# A nanobody against a bacterial CGGC domain protein

The target was a bacterial CGGC domain protein, possibly a single domain of a longer chain. Its site combined a partly basic helical patch, a cysteine-rich loop and a proline-rich loop. The binder was a 122-residue nanobody.

Target sequence: MSKLVVVIQCDIVTKRCSGYACMNTFVNRKDTFADYPPDTRFLMMTCGCCCGAGLSAKLENLAKKLKKYGDAKENVTIHFASCIVSDSYHRPPCPFRNYMAQIIERKGYPLVHGTYISRMTEEKRKQGTYHAL

Starting nanobody: QVQLQESGGGLVQPGGSLTLSCAASGYTEYIEMYGWFRQAPGKENEGVAAIVVDTGRTTYADSVKGRFTISRDNAKDTVYLRMNSLKPEDTAIYYCASLAYDDDRDYYYYYWGQGTQVTVSS

Structure prediction before any mutation:
């Protein structure tokens, strides 16, 4: 089986965010996805709501499905979507990101922080025209 | 903008109870989630509980399930964390947070309180 990229997006943000930018950035092998082979597969899921309480169950389900379909856990790399890890584009990072990272590490997956990178938003934040808390 | 103020922390014996309060002010109609998290000395931040405003859905960290209850008073823009059966490992600074939608920018922001100390010791 080819590599699988799994993007974890903030559960609350998905009420309004379609996930399109994360998918499109992956398809075009841009930003944090630049080095993935062309046959790399893609899966988007949510963090399972705040406190990390749902994330462990989602990762357990993923591991069971990988085994059921003859896939290898070793082929998986997890990305936190930029809505979780970046103070770019009007949002501070998710306060639970470090706890969720520990869960992912304990489940045995490599974790990459981020998906798309907005250079314009990063420059505006550095210049003080966007505000974090 | 949103301002959050926690209260209700203190010193309590193991097995005891406390209720924390978080009062929100400012543009509170945009808040879609309230959460409690905590930081113990020398440890990472830990999410404790969250409540989704629209649905009332609550979530809890495994370490507090069955002992802690998050609730919200819509009329007062106040969120509570009722903590029962407290243990020494619950000792931490407890922070209220809110996730608010900014309609003008089409994005979500986290706002944080200043924190309130909870100490569980005999």
């Amino acid at each position: 089986m080819s590599k699988l990229v799994v993007v974890i997006q903030c559960d609350i943000v998905t009420k309004r965010c379609s996930g399109y930018a994360c998918m499109n950035t992956f398809v075009n092998r841009k930003d944090t996805f630049a080095d993935y082979p062309p046959d790399t597969r893609f899966l988007m899921m949510t963090c399972g709501c705040c406190c990390g309480a749902g994330l462990s169950a989602k990762l357990e389900n993923l591991a069971k499905k990988l085994k059921k379909y003859g896939d290898a856990k070793e082929n998986v790399t997890i990305h936190f979507a930029s809505c979780i890890v970046s103070d770019s584009y009007h949002r501070p990072p998710c306060p639970f990101r470090n706890y969720m990272a520990q869960i992912i590490e304990r489940k045995g997956y490599p974790l990459v922080h981020g998906t798309y990178i907005s250079r314009m938003t990063e420059e505006k934040r550095k210049q003080g025209t966007y505000h974090a808390l | 903008q949103v301002q959050l103020q926690e209260s209700g922390g203190g010193l309590v014996q193991p097995g005891g109870s406390l209720t924390l309060s978080c009062a929100a002010s400012g543009y509170t109609e945009y808040i879609e989630m309230y959460g409690w998290f905590r930081q113990a000395p020398g440890k990472e931040n830990e999410g404790v509980a969250a409540i989704v405003v629209d649905t009332g859905r609550t979530t809890y960290a495994d370490s507090v399930k069955g002992r802690f209850t998050i609730s919200r008073d819509n009329a007062k823009d106040t969120v509570y964390l009722r903590m029962n059966s407290l243990k020494p490992e619950d000792t931490a600074i407890y922070y209220c947070a809110s996730l608010a939608y900014d309609d003008d920018r089409d994005y979500y922001y986290y706002y944080w309180g200043q924190g309130t100390q909870v100490t569980v010791s005999s």

Numbering runs sequentially along each chain rather than following an antibody scheme. All structures and effects on binding described here were computed, not measured in a laboratory.

In the starting model, the binder's CDR1 and CDR2 reached the cysteine-rich loop at target C49 and C50 and formed salt bridges with target D11, K15 and R16. Its tyrosine-rich CDR3 spanned the helical patch (target I12, V13 and R16) and the proline-rich loop (target H90 to P95). Each round was compared with the current lead, initially this design.

## Contacts with the two target loops

Round 1 tried R105P, best thought of as a probable downgrade in predicted binding. R105, in CDR3, had packed against target H90, and the variant could not be placed with confidence. Proline removes the long side chain and restricts the backbone, and either change might have mattered.

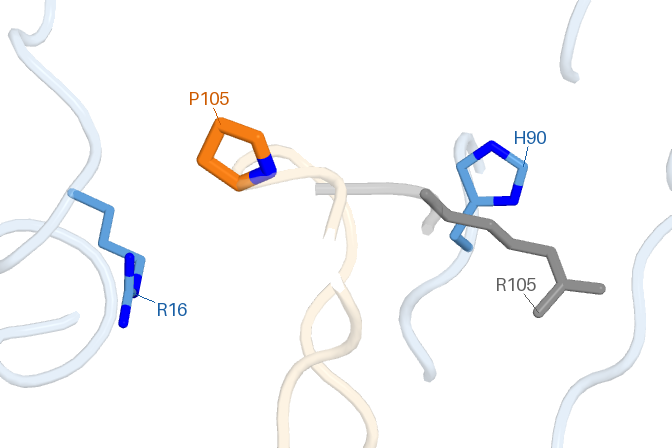
R105P, laid onto the earlier design's pose near target R16 and H90, with the old side chain gray, the new one orange and target residues blue. Each close-up shows one of several predicted models, with close polar atoms joined by dashes; the text counts only contacts that most of the models share.

Round 2 tried M33I, and predicted affinity appeared lower than the current lead's. The CDR1 methionine had rested on target C50, while the isoleucine variant had no reliable pose. A shorter, branched side chain may have fitted less well than flexible methionine.

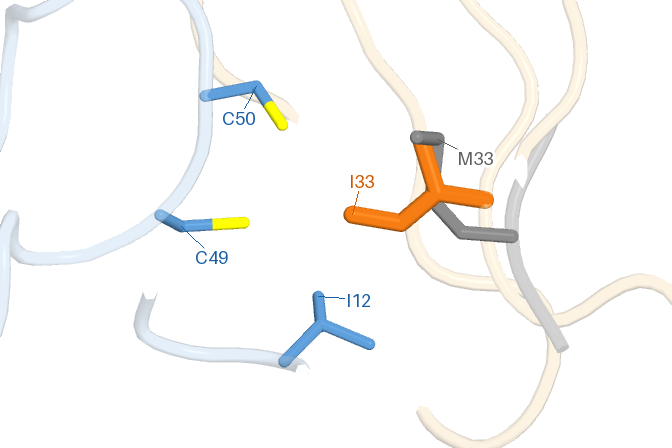
M33I with target I12, C49 and C50.

## The helical patch

In round 3, Y108F produced about the same predicted binding as the current lead. In CDR3, Y108 had packed on target I12, V13 and R16 and hydrogen-bonded to R16. Phenylalanine kept the packing without that bond, and binder Y110 lost contact with target C94. The hydroxyl therefore seemed dispensable, though the lead stayed unchanged.

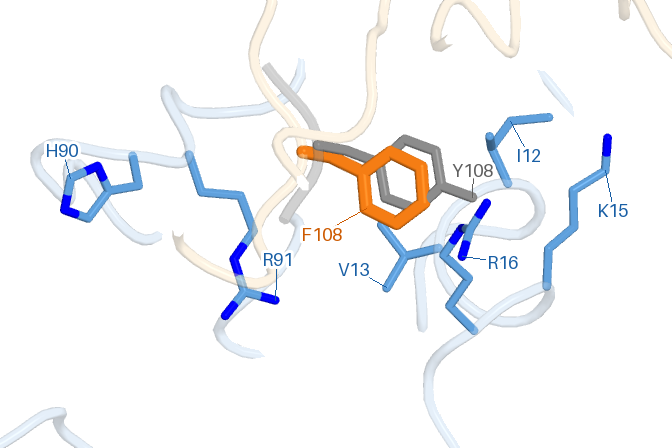
Y108F with target I12, V13, K15, R16, H90 and R91.

Following Y101L in round 4, predicted binding was reduced. This CDR3 tyrosine had lain against target R16, and leucine left the pose uncertain. An aromatic face can stack on arginine's charged group, which an aliphatic side chain cannot reproduce.

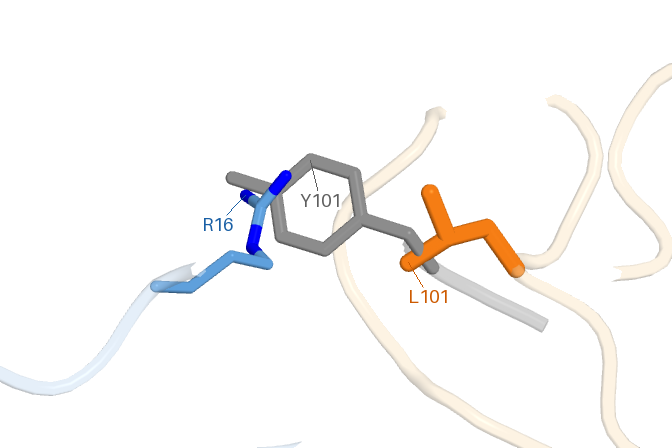
Y101L with target R16.

Round 5 brought Y108I, which I read as a loss in predicted affinity. No dependable pose replaced the tyrosine's contacts with target I12, V13 and R16. Since phenylalanine had been tolerated, the result suggested that the ring's size and flatness mattered beyond hydrophobicity alone.

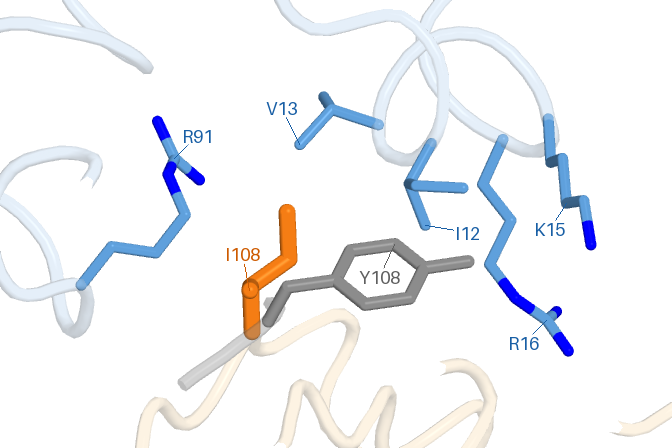
Y108I, laid onto the earlier design's pose, with target I12, V13, K15, R16 and R91.

Round 6 set E32K against the current lead, and the prediction came out worse. The CDR1 glutamate had formed a salt bridge with target R16, and the lysine variant did not settle into a clear pose. Reversing the charge beside target K15 and R16 plausibly turned attraction into repulsion.

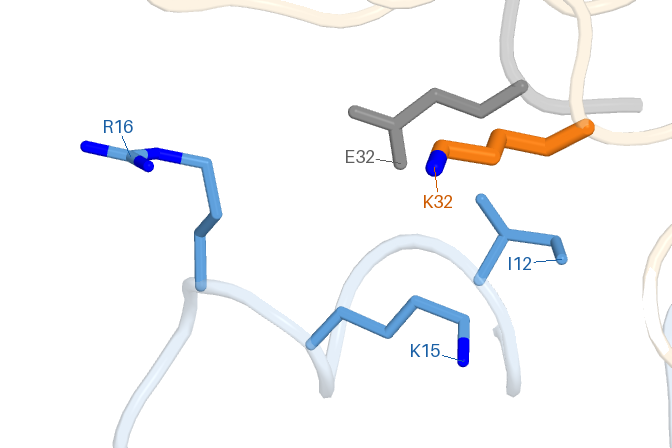
E32K with target I12, K15 and R16.

## CDR2 and CDR3 across the site

Round 7 combined R57G/Y101D, which amounted to a large downgrade in predicted binding. R57, in CDR2, had formed a salt bridge with target D11 and packed on C49, while binder Y101 had covered target R16. The variant lacked a trustworthy pose. Aspartate might have been expected to suit arginine, but with both side chains replaced, neither mutation's share could be established.

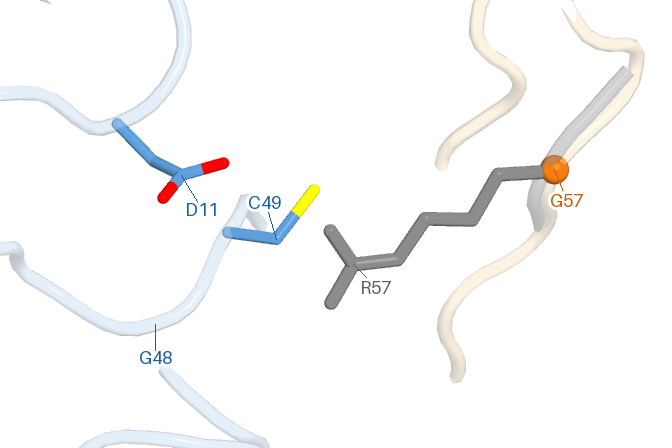
R57G, laid onto the earlier design's pose, with target D11, G48 and C49.

Round 8 paired Y110P/Y111F in CDR3, and the variant's computed affinity was seemingly lower. Y110 had packed on target P92, C94 and P95, whereas Y111 had made no steady contact. The model could not position the variant confidently. Losing a ring from the proline-rich loop's surface was a plausible cause, though Y110P was not tested alone.

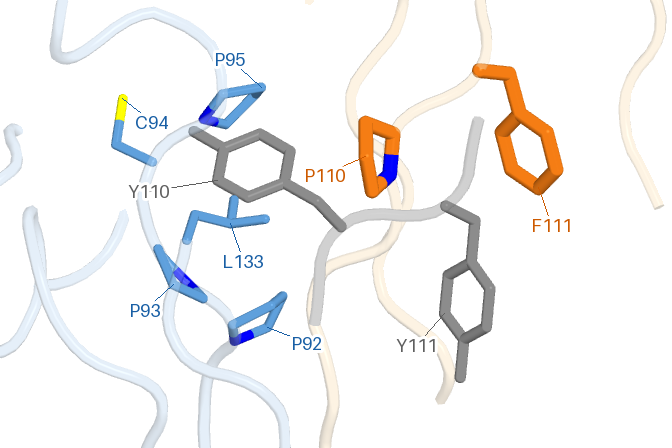
Y110P/Y111F with target P92, P93, C94, P95 and L133.

In round 9, D54P/Y108L produced looser predicted binding than the current lead, again without a reliable pose. The pair removed both the CDR2 aspartate that had bridged to target K15 and the ring over target I12, V13 and R16. Either loss could have been responsible.

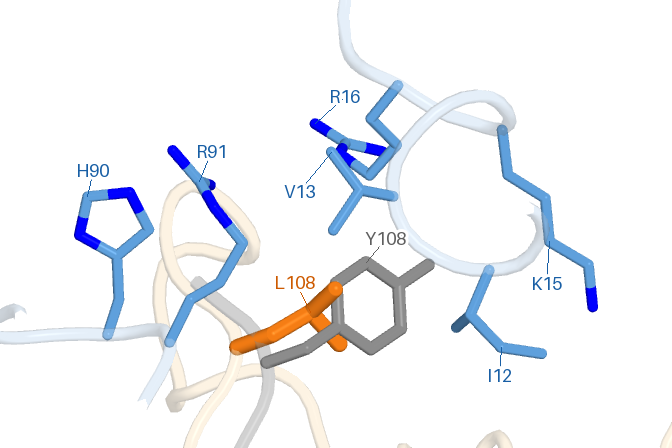
Y108L with target I12, V13, K15, R16, H90 and R91.

Following R57K in round 10, predicted binding was essentially unaltered, and the lead was retained. Lysine only grazed target G48 and C49, giving up arginine's salt bridge with D11, and binder Y107 lost its packing on target R91. That salt bridge apparently contributed little.

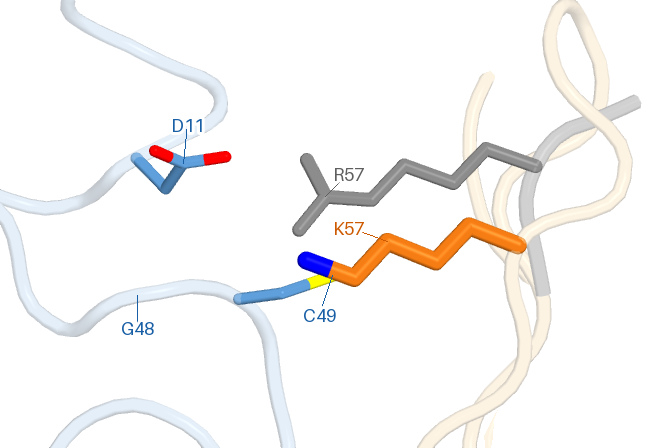
R57K with target D11, G48 and C49.

## The proline-rich loop and its surroundings

My read on Y110F, in round 11, was a gain in predicted affinity, and it became the current lead. Where tyrosine had packed on target P92, C94 and P95, phenylalanine packed only on P95, and the pose shifted. Binder E46 reached target Y99, and binder Y107 gained a hydrogen bond to target D87 and packing on P92. Binder A50, Y109 and W112 lost packing on target C50, R91 and P95, respectively. Dropping the hydroxyl may have let the ring settle differently on this nonpolar surface, but the contacts did not single out a cause.

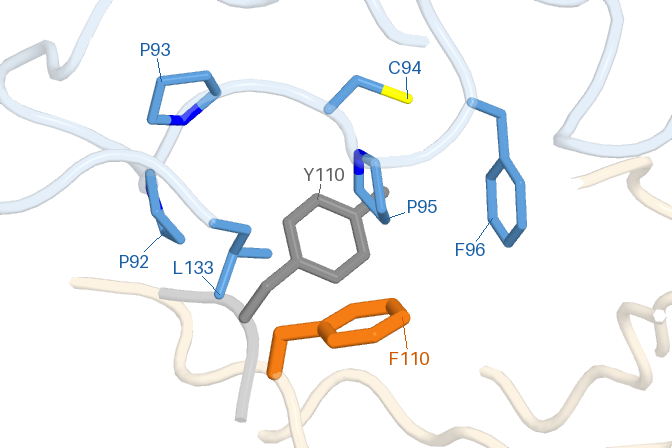
Y110F with target P92, P93, C94, P95, F96 and L133.

Round 12 compared Y108P with the new lead and returned a far worse prediction. Y108 by then packed on target I12, V13 and R91, hydrogen-bonded to R16 and shared a backbone hydrogen bond with H90. The proline variant had no credible pose. Proline lacks both the aromatic ring and a backbone NH, so it may have disrupted packing and backbone pairing together.

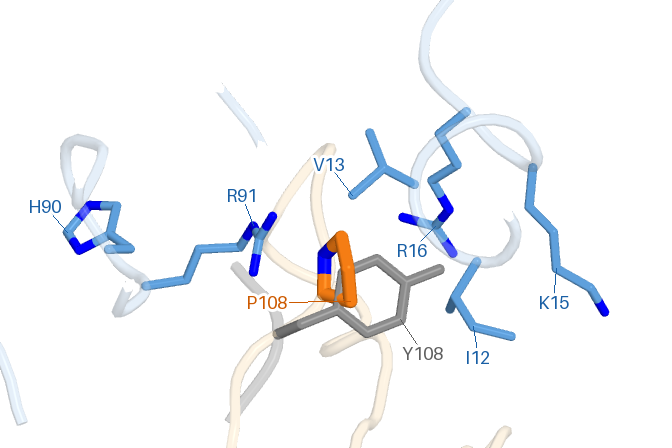
Y108P with target I12, V13, K15, R16, H90 and R91.

Round 13 introduced A50V/Y107R, an upgrade in predicted binding, and both mutations were carried forward. In CDR2, alanine had only brushed target C49, C50 and C51, while the larger valine packed on C49 and C51. In CDR3, Y107 had hydrogen-bonded to target D87 and packed along Y89 to P92. Arginine instead bonded to the D87 backbone and lay near the like charge of target R91.

Elsewhere, binder F37 and W112 gained packing on target C50 and F96, respectively. Binder M33 left target C50, and hydrogen bonds were lost between binder E44 and target N98 and between the backbones of binder Y108 and target H90. Better filling of the cysteine-rich loop's surface was one possible explanation, but neither mutation could be credited separately.

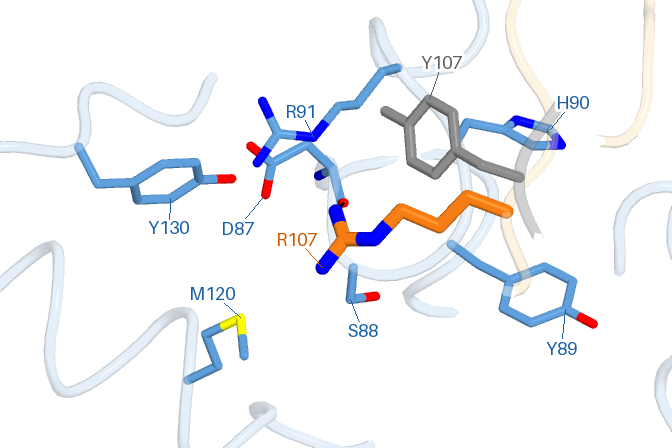
Y107R with target D87, S88, Y89, H90, R91, M120 and Y130.

## CDR3 and CDR2 between the helix and the loops

Round 14 tried L99V, whose modelled affinity appeared higher, so it joined the current lead. Both side chains at this CDR3 position packed on target I12. Farther along, binder R105 and D106 gained backbone hydrogen bonds to target Y89 and H90, respectively, and D106 also packed on H90. Binder F37 lost target C50, and binder T59 lost its packing on target C49 and C51. The smaller valine may have let CDR3 seat better, since its own contact did not explain the gain.

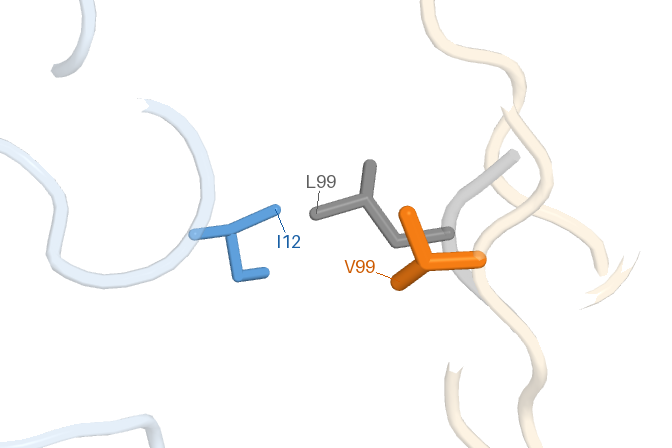
L99V with target I12.

In round 15, T59D produced predicted binding roughly equivalent to the current lead's and was not kept. The CDR2 threonine had only skimmed target C49 and C51, whereas aspartate packed on C49. The closer contact apparently added little, perhaps because it gave the charge no partner.

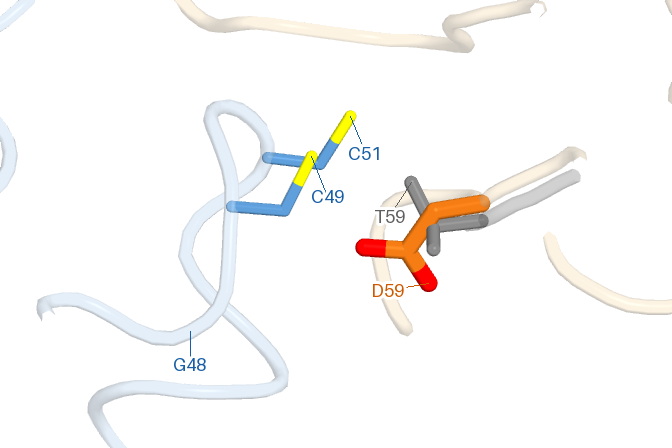
T59D with target G48, C49 and C51.

Following Y108T in round 16, predicted binding was greatly reduced. Threonine retained the backbone hydrogen bond with target H90, and binder D106 gained a hydrogen bond to that histidine. However, the tyrosine's packing on target I12, V13 and R91 vanished, along with its bond to R16. Backbone pairing apparently could not make up for the missing ring.

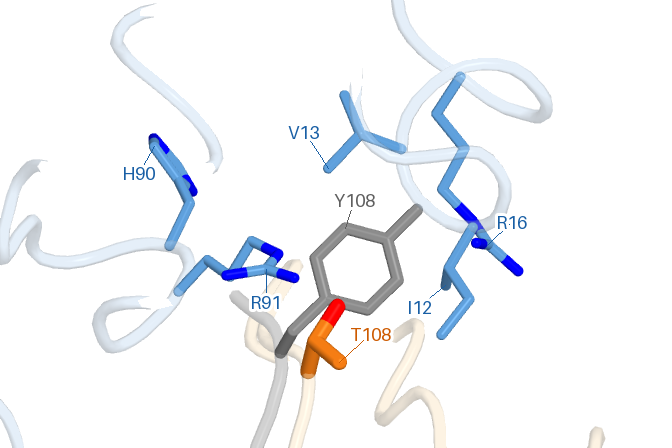
Y108T with target I12, V13, R16, H90 and R91.

## The complete interface

The best design overall carried A50V/L99V/Y107R/Y110F. It was predicted to bind far better than the starting nanobody, with moderate confidence in the modelled interface.

Final sequence: QVQLQESGGGLVQPGGSLTLSCAASGYTEYIEMYGWFRQAPGKENEGVAVIVVDTGRTTYADSVKGRFTISRDNAKDTVYLRMNSLKPEDTAIYYCASVAYDDDRDRYYFYWGQGTQVTVSS

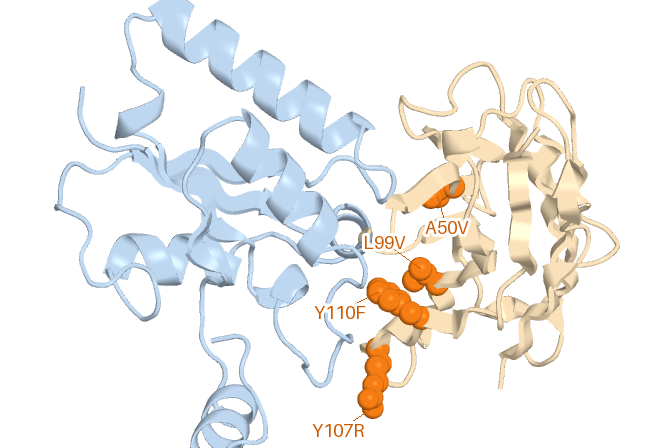
The final complex, with the target pale blue, the binder pale orange and the side chains that differ from the start shown as orange spheres.

The predictions favored, most clearly, an aromatic ring at binder position 108, over target I12 and V13. Tyrosine and phenylalanine were comparable when tested, and every nonaromatic replacement, alone or paired, fared worse. They also favored keeping binder Y101 against target R16, methionine at binder position 33 and an acid at position 32. In the final model, binder E32 bridged to target K15 and R16, and binder D54 to K15.

Nonpolar side chains suited the remaining core: binder F110 on target R91, P92 and P95, and the compact binder V99 on target I12. Binder V50, on target C49 and C51, and R107, on target Y89 and H90, were supported only as a pair. CDR3 backbone hydrogen bonds to Y89 and H90 and framework contacts with target A53, F96, N98 and Y99 completed the interface, while binder positions 57 and 59 tolerated the single substitutions tried.

The predictions argued against a positive charge at binder position 32, against removing the rings that faced the helical patch, and, more tentatively, against proline in the contacting loops.